# A minibinder interface on a RimI-like acetylase

The site on the ribosomal protein S18 acetylase RimI-like enzyme from Sinobaca posed a mixed chemical problem. Aromatic and methionine side chains lay among charged groups and exposed backbone, so a binder had to cover nonpolar surface while satisfying polar neighbors. The starting binder was a 63-residue chain with a short strand and two helices.

Target sequence: MNIRKMTEADIPKVQETAESSWREAYEGLIEKDAQDRFLEYAYSSQMLKMRLKRSVFFVAEEEDVVSGFINVTYPNGDRESVLAALYVRPEYQRMGTGEALFRACFDVLEEADVLTLNVEAENEKGTAFYKKHGFVEVERMEETIGEDTFQSILMKKSFLS

Starting binder: MSERKFDAEVAMKELEKILEKLNKLLEEAEKEGDEEAVEKIADIMVKVLLNYLRVIDQRPKNQ

Predicted complex (target, then binder):
Amino acid sequence: MNIRKMTEADIPKVQETAESSWREAYEGLIEKDAQDRFLEYAYSSQMLKMRLKRSVFFVAEEEDVVSGFINVTYPNGDRESVLAALYVRPEYQRMGTGEALFRACFDVLEEADVLTLNVEAENEKGTAFYKKHGFVEVERMEETIGEDTFQSILMKKSFLS
Amino acid sequence: MSERKFDAEVAMKELEKILEKLNKLLEEAEKEGDEEAVEKIADIMVKVLLNYLRVIDQRPKNQ
Repeated sequence: MNIRKMTEADIPKVQETAESSWREAYEGLIEKDAQDRFLEYAYSSQMLKMRLKRSVFFVAEEEDVVSGFINVTYPNGDRESVLAALYVRPEYQRMGTGEALFRACFDVLEEADVLTLNVEAENEKGTAFYKKHGFVEVERMEETIGEDTFQSILMKKSFLS
Repeated sequence: MSERKFDAEVAMKELEKILEKLNKLLEEAEKEGDEEAVEKIADIMVKVLLNYLRVIDQRPKNQ
């Protein structure tokens, strides 16, 4: 496993990993055509190039595969960053990949006081991971996907010591 | 009287409409060679996306 900053050369493999994550997560909840449009808007080569210039990506590399990636925002004027995406392909989960990706971000978040994210309450693996890494639950909101409702948890990690 | 409820499909449609308009502006700025406008529009596109992504991308956040 090799953790490094993403480059433009990684775009095709990051697209494959993002697509795999999205289709697995939303199968039966969001129509395929809608998923296709979102993946094009969020993970097209053009958008990824713009995102690479304006935010931070790290990739986990296993042989010919991007086994996972993380995307965080640079700290804003209030010294806050957002964890925008963290995905590890199912076949590479529970191998420390998510932890390694998360730890890779610490140097680039040096000026952040706070890192936030939103995660579905029923995502037990995700919530357990974030709690292990110092995130605490701040707020819950009711949210909808199609006809289903779920609770979204706003989680916060403080870097202040 | 009013209720506030986040709907991922509605959010995705809103994002799509916003990005389509911004992409048209981006293409026009590129054709005119207006590099300052290109960068400003791209900044806005990324900020808009990341703001929606934090909520839309909740379920794929896996380990």

All structures and binding outcomes described here were computed, and none was measured. Each design placed mutations in the best binder so far, termed the working design.

## The tip of the second helix and the face of the first

The first mutation, R59Y, replaced an arginine that lay against target Ala25 and Tyr26 and formed a salt bridge with Glu120. It was predicted to shift binding very unfavorably. The tyrosine settled elsewhere, near target Leu86, Lys125 and Tyr130, and binder Gln58 lost contacts, suggesting that the helix tip had been displaced.

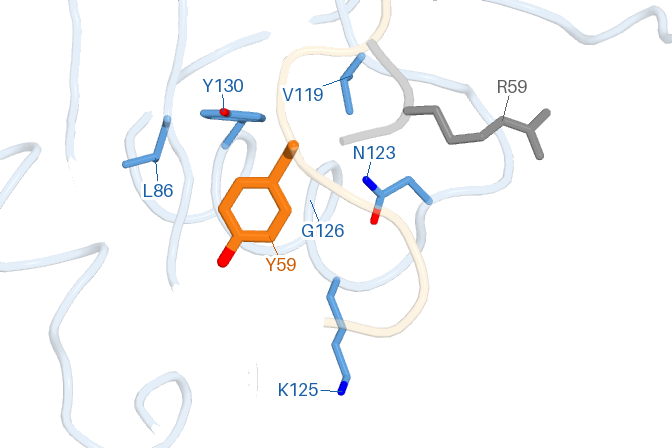
R59Y near target Leu86, Lys125 and Tyr130, with the old binder superposed, the old side chain gray, the new one orange and target residues blue. Dashes in these pictures mark polar contacts in a single prediction; only those that persist from model to model count as bonds in the text.

Modeled next was L26V, at a leucine that only grazed target Gln46 and Met50. It appeared to impair predicted binding severely. Valine still brushed Gln46, while distant binder Gln58 changed partners. Local contacts did not explain the loss, although valine's poor helix propensity may have contributed.

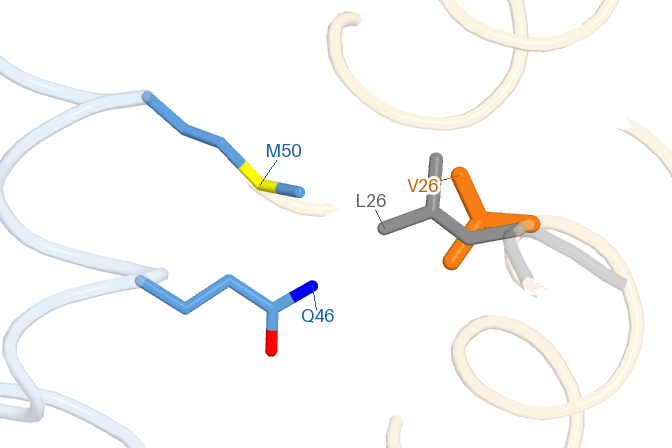
L26V beside target Gln46 and Met50.

E20D shortened a glutamate at the margin of target Tyr41. Computed engagement was comparable to the working design's. Aspartate packed against Tyr41 and hydrogen-bonded to it, without evident benefit, and was not kept.

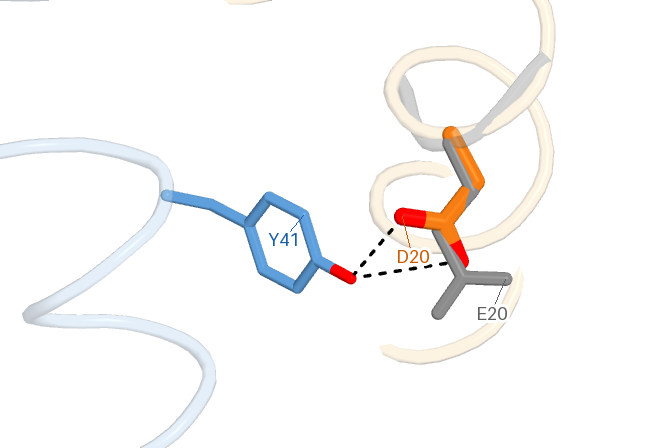
E20D beside target Tyr41.

E16R and L19A together altered a glutamate paired with target Arg37 and a leucine resting on Tyr41 and Met47. Predicted binding shifted sharply for the worse. The pose moved, the arginine found no lasting partner, and alanine reached only Tyr41. Charge reversal and lost bulk were both plausible causes.

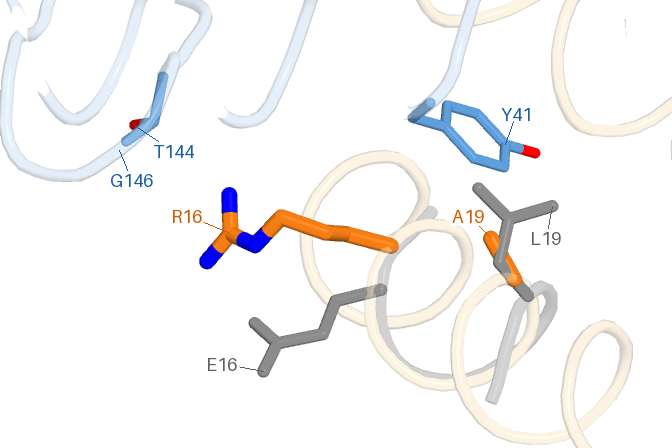
E16R and L19A with target Tyr41, Thr144 and Gly146, the old binder superposed.

F6K and I56W replaced a phenylalanine bonded through its backbone to target Thr144 and an isoleucine against Trp22 and Phe38. In the model, binding was greatly impaired. Tryptophan additionally reached target Ile30 and Ile145, but lysine disengaged and the pose shifted. Either crowding or a loosened strand could have been responsible.

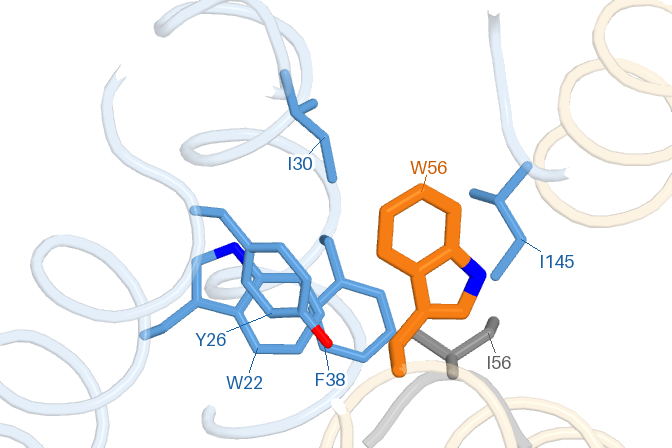
I56W among target Trp22, Tyr26, Ile30, Phe38 and Ile145.

## The second helix and the strand junction

V46S changed a valine nestled among target Met50, Arg51 and Arg54. Predicted engagement was much reduced, and the binder could not be placed reliably. A small hydroxyl was probably a poor match for methionine and the aliphatic stems of the arginines.

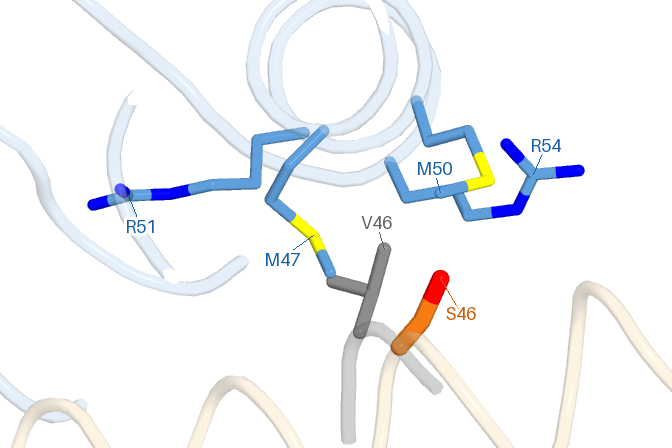
V46S, superposed on the earlier pose, near target Met50, Arg51 and Arg54.

F6L and D57W replaced the strand phenylalanine, which lay on target Glu143, and an aspartate hydrogen-bonded to Trp22. The pair was expected to shift binding very unfavorably. With no dependable pose, the loss of one ring could not be separated from the introduction of another.

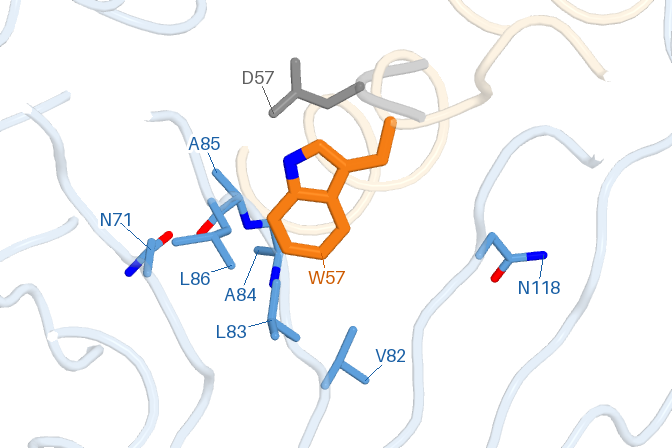
D57W, superposed on the earlier pose, near target Asn71, Ala84 and Asn118.

A8S added a hydroxyl to an alanine that touched target Ile145 and shared a backbone bond with Thr144. Modeled binding was plainly impaired. Serine kept these contacts and bonded to target Glu143, but binder Met12, Leu19 and Gln63 lost contacts, perhaps through a small adjustment of the first helix.

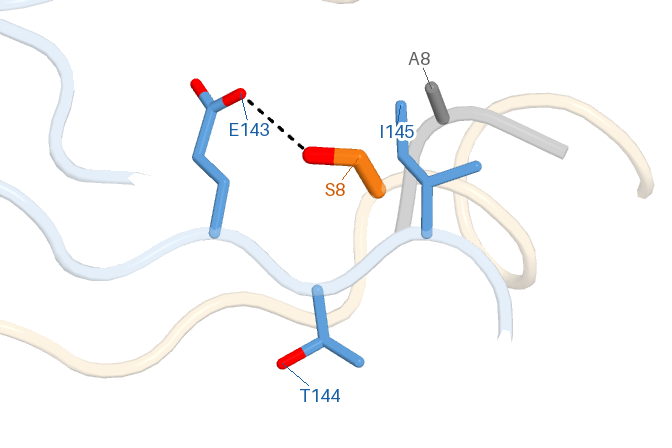
A8S beside target Glu143, Thr144 and Ile145.

E39V removed a carboxylate paired with target Lys53 and Arg54. Computed engagement fell far below that of the working design, and no convincing pose emerged. Valine could not compensate this basic patch, which suggested that the charge helped position the helix.

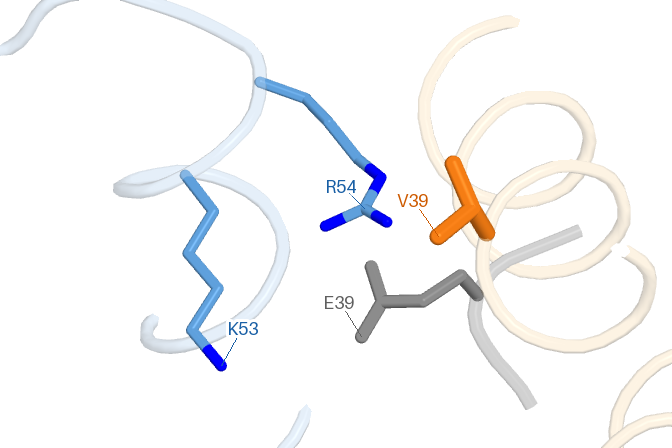
E39V beside target Lys53 and Arg54.

E30T and M45F combined changes to a glutamate with no stable target partner and a methionine against target Met47 and Met50. Predicted binding worsened greatly, leaving the pose uncertain. A rigid ring may have fitted poorly between the methionines, or threonine may have weakened the first helix.

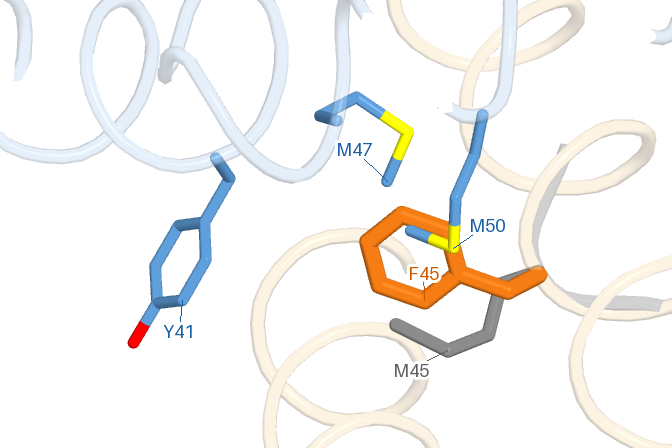
M45F, superposed on the earlier pose, near target Tyr41, Met47 and Met50.

## The C-terminal turn and the acidic flank

P60G replaced a proline that lightly touched target Leu86 and Tyr87. It appeared to enhance predicted binding, and this variant became the working design. Glycine formed a backbone hydrogen bond with target Ser21, while binder Glu9, Ala42 and Leu50 gained contacts. Removing the proline ring, which restricts the backbone and leaves no amide hydrogen, probably let the turn settle.

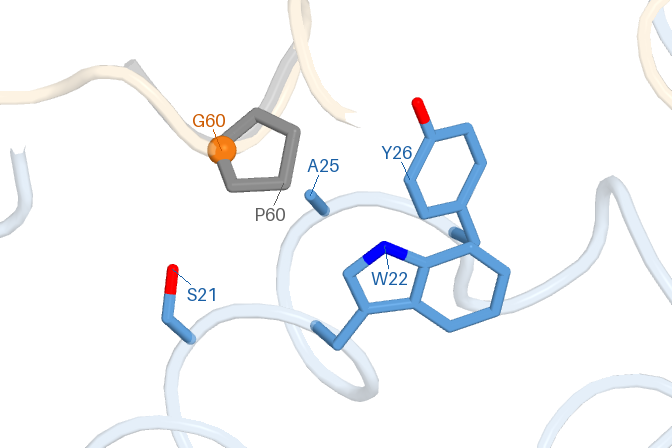
P60G near target Ser21, Trp22, Ala25 and Tyr26.

D57A and K61Q altered the aspartate bonded to target Trp22 and a lysine that contacted Leu83 and Asn123. Computed engagement was reduced. Alanine had no persistent partner, and glutamine only skimmed target Leu86, Asn123 and their neighbors. Either change might have loosened the turn.

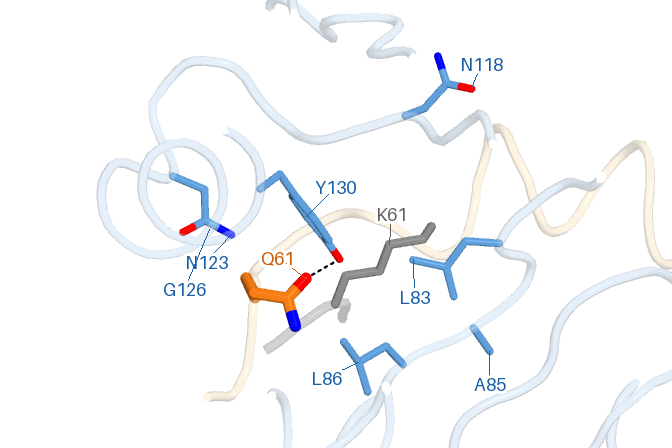
K61Q near target Leu83, Leu86, Asn123 and Tyr130.

D43E lengthened an aspartate that formed a salt bridge with target Arg54. It was predicted to shift binding unfavorably. Glutamate scarcely met the arginine, and binder Ala42 also lost contact with it. Charge alone seemed insufficient when the carboxylate sat farther from the backbone.

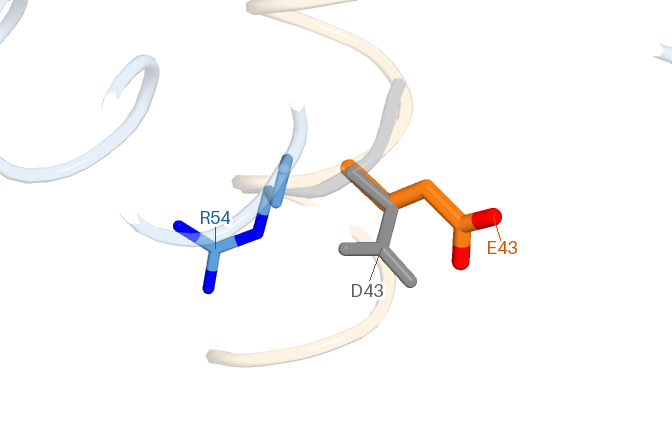
D43E beside target Arg54.

D57N and Q58S changed the aspartate bonded to target Trp22 and a glutamine that lay along Asn118 to Glu120 and bonded to Glu143 and Ser152. Modeled binding was enhanced, and both mutations entered the working design. Asparagine bonded to the backbone of target Ala84. Serine kept the Ser152 bond and paired backbone to backbone with Glu120. An amide can donate to a carbonyl, and a smaller side chain may have allowed closer approach, but neither mutation was tested alone.

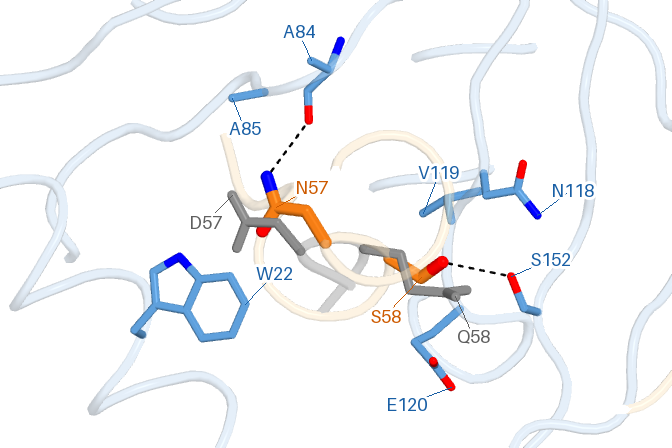
D57N and Q58S among target Trp22, Ala84, Glu120 and Ser152.

## The first helix and the chain ends

E20H replaced a glutamate that by now packed against target Tyr41 and hydrogen-bonded to it. Predicted engagement was reduced. Histidine made no sustained contact. Since aspartate had been tolerated earlier, a carboxylate seemed better suited to the tyrosine hydroxyl.

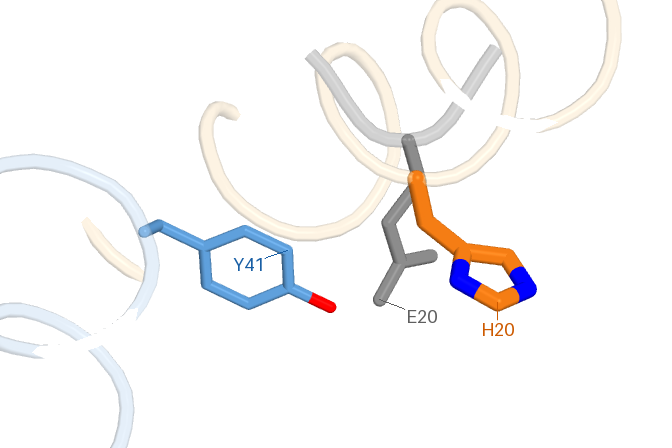
E20H beside target Tyr41.

D7F and R59K changed an aspartate against target Thr144 and the arginine that engaged Ala25, Tyr26, Glu120 and Phe150. Together they were expected to weaken binding severely. Lysine kept the Glu120 salt bridge and added one to target Asp148, but left Ala25 and Tyr26. Phenylalanine disengaged, the pose moved, and binder Arg4 lost its hold on the target strand. Retaining the positive charge did not suffice, though either mutation could have caused the loss.

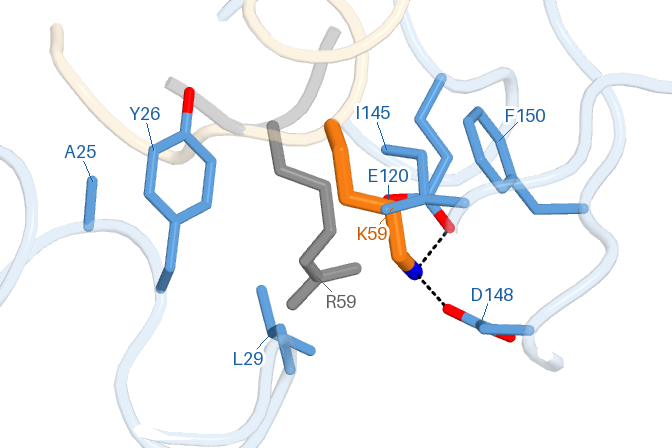
R59K among target Ala25, Tyr26, Glu120, Asp148 and Phe150.

L15F and L19A redistributed bulk between leucines resting on target Phe38 and Met47, respectively. They appeared to impair predicted binding. Phenylalanine spanned target Phe38 and Tyr41, and alanine traded Met47 for Tyr41. The pose shifted and binder Arg4 and Phe6 lost contacts, so local repacking may have come at the strand's expense.

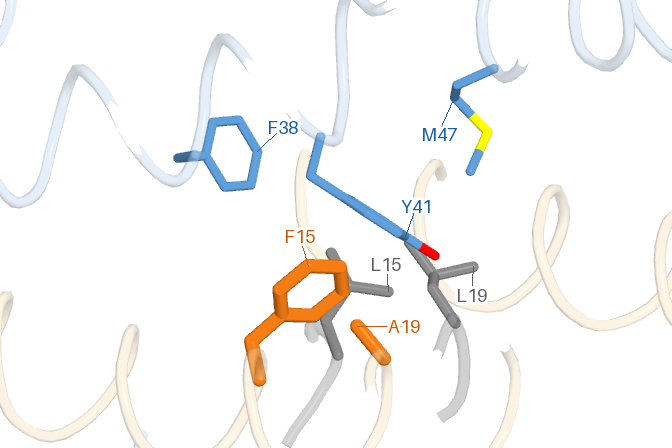
L15F and L19A near target Phe38, Tyr41 and Met47.

K5Y and Q63T replaced a lysine paired with target Glu142 and a glutamine contacting Phe129 and the Arg94 backbone. Computed engagement was reduced. Threonine preserved those contacts, whereas tyrosine hardly touched Glu142. The lost salt bridge was a plausible cause, although it was not isolated.

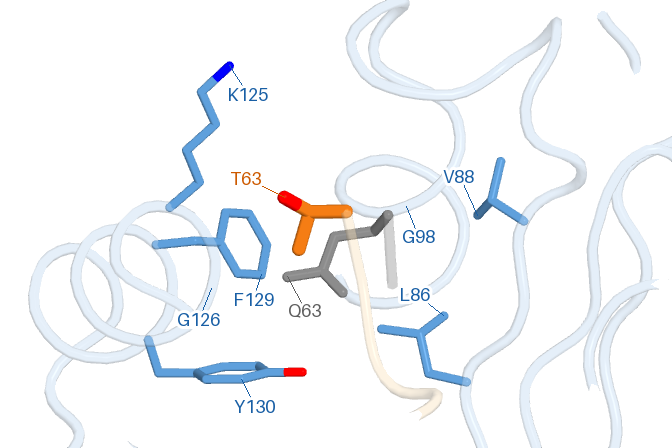
Q63T near target Leu86, Val88 and Phe129.

## The complete interface

The best design carried D57N, Q58S and P60G. It had a confidently modeled interface and was predicted to bind far better than the starting binder.

Final binder: MSERKFDAEVAMKELEKILEKLNKLLEEAEKEGDEEAVEKIADIMVKVLLNYLRVINSRGKNQ

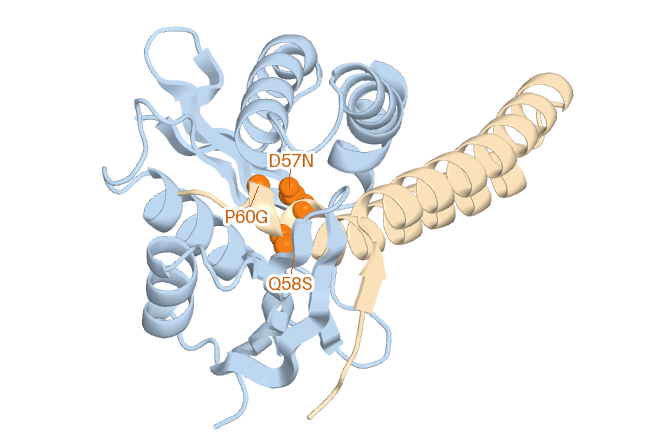
The final complex, with the target pale blue, the binder pale orange and side chains differing from the start as orange spheres.

The predictions favored nonpolar side chains of moderate size at the center: binder Met12, Leu15 and Ile56 around target Trp22 and Phe38, and binder Leu19, Met45 and Val46 around target Met47 and Met50. Acidic groups suited the rim, with binder Glu39 and the short Asp43 facing target Arg54, and binder Glu16 and Glu20 facing target Arg37 and Tyr41. Binder Arg4, Lys5 and Phe6 held the acidic target strand through salt bridges, packing and backbone pairing.

All retained changes lay at the end of the second helix. There the models favored asparagine at binder position 57, serine at 58 and glycine at 60, each hydrogen-bonding to the target, alongside Arg59 against target Glu120. They argued against a polar residue at binder position 46, losing the acid at 39, lengthening it at 43, or restoring proline at 60. Even the modest L26V and A8S were disfavored, as was every design that introduced an aromatic side chain, including those in which the ring gained contacts.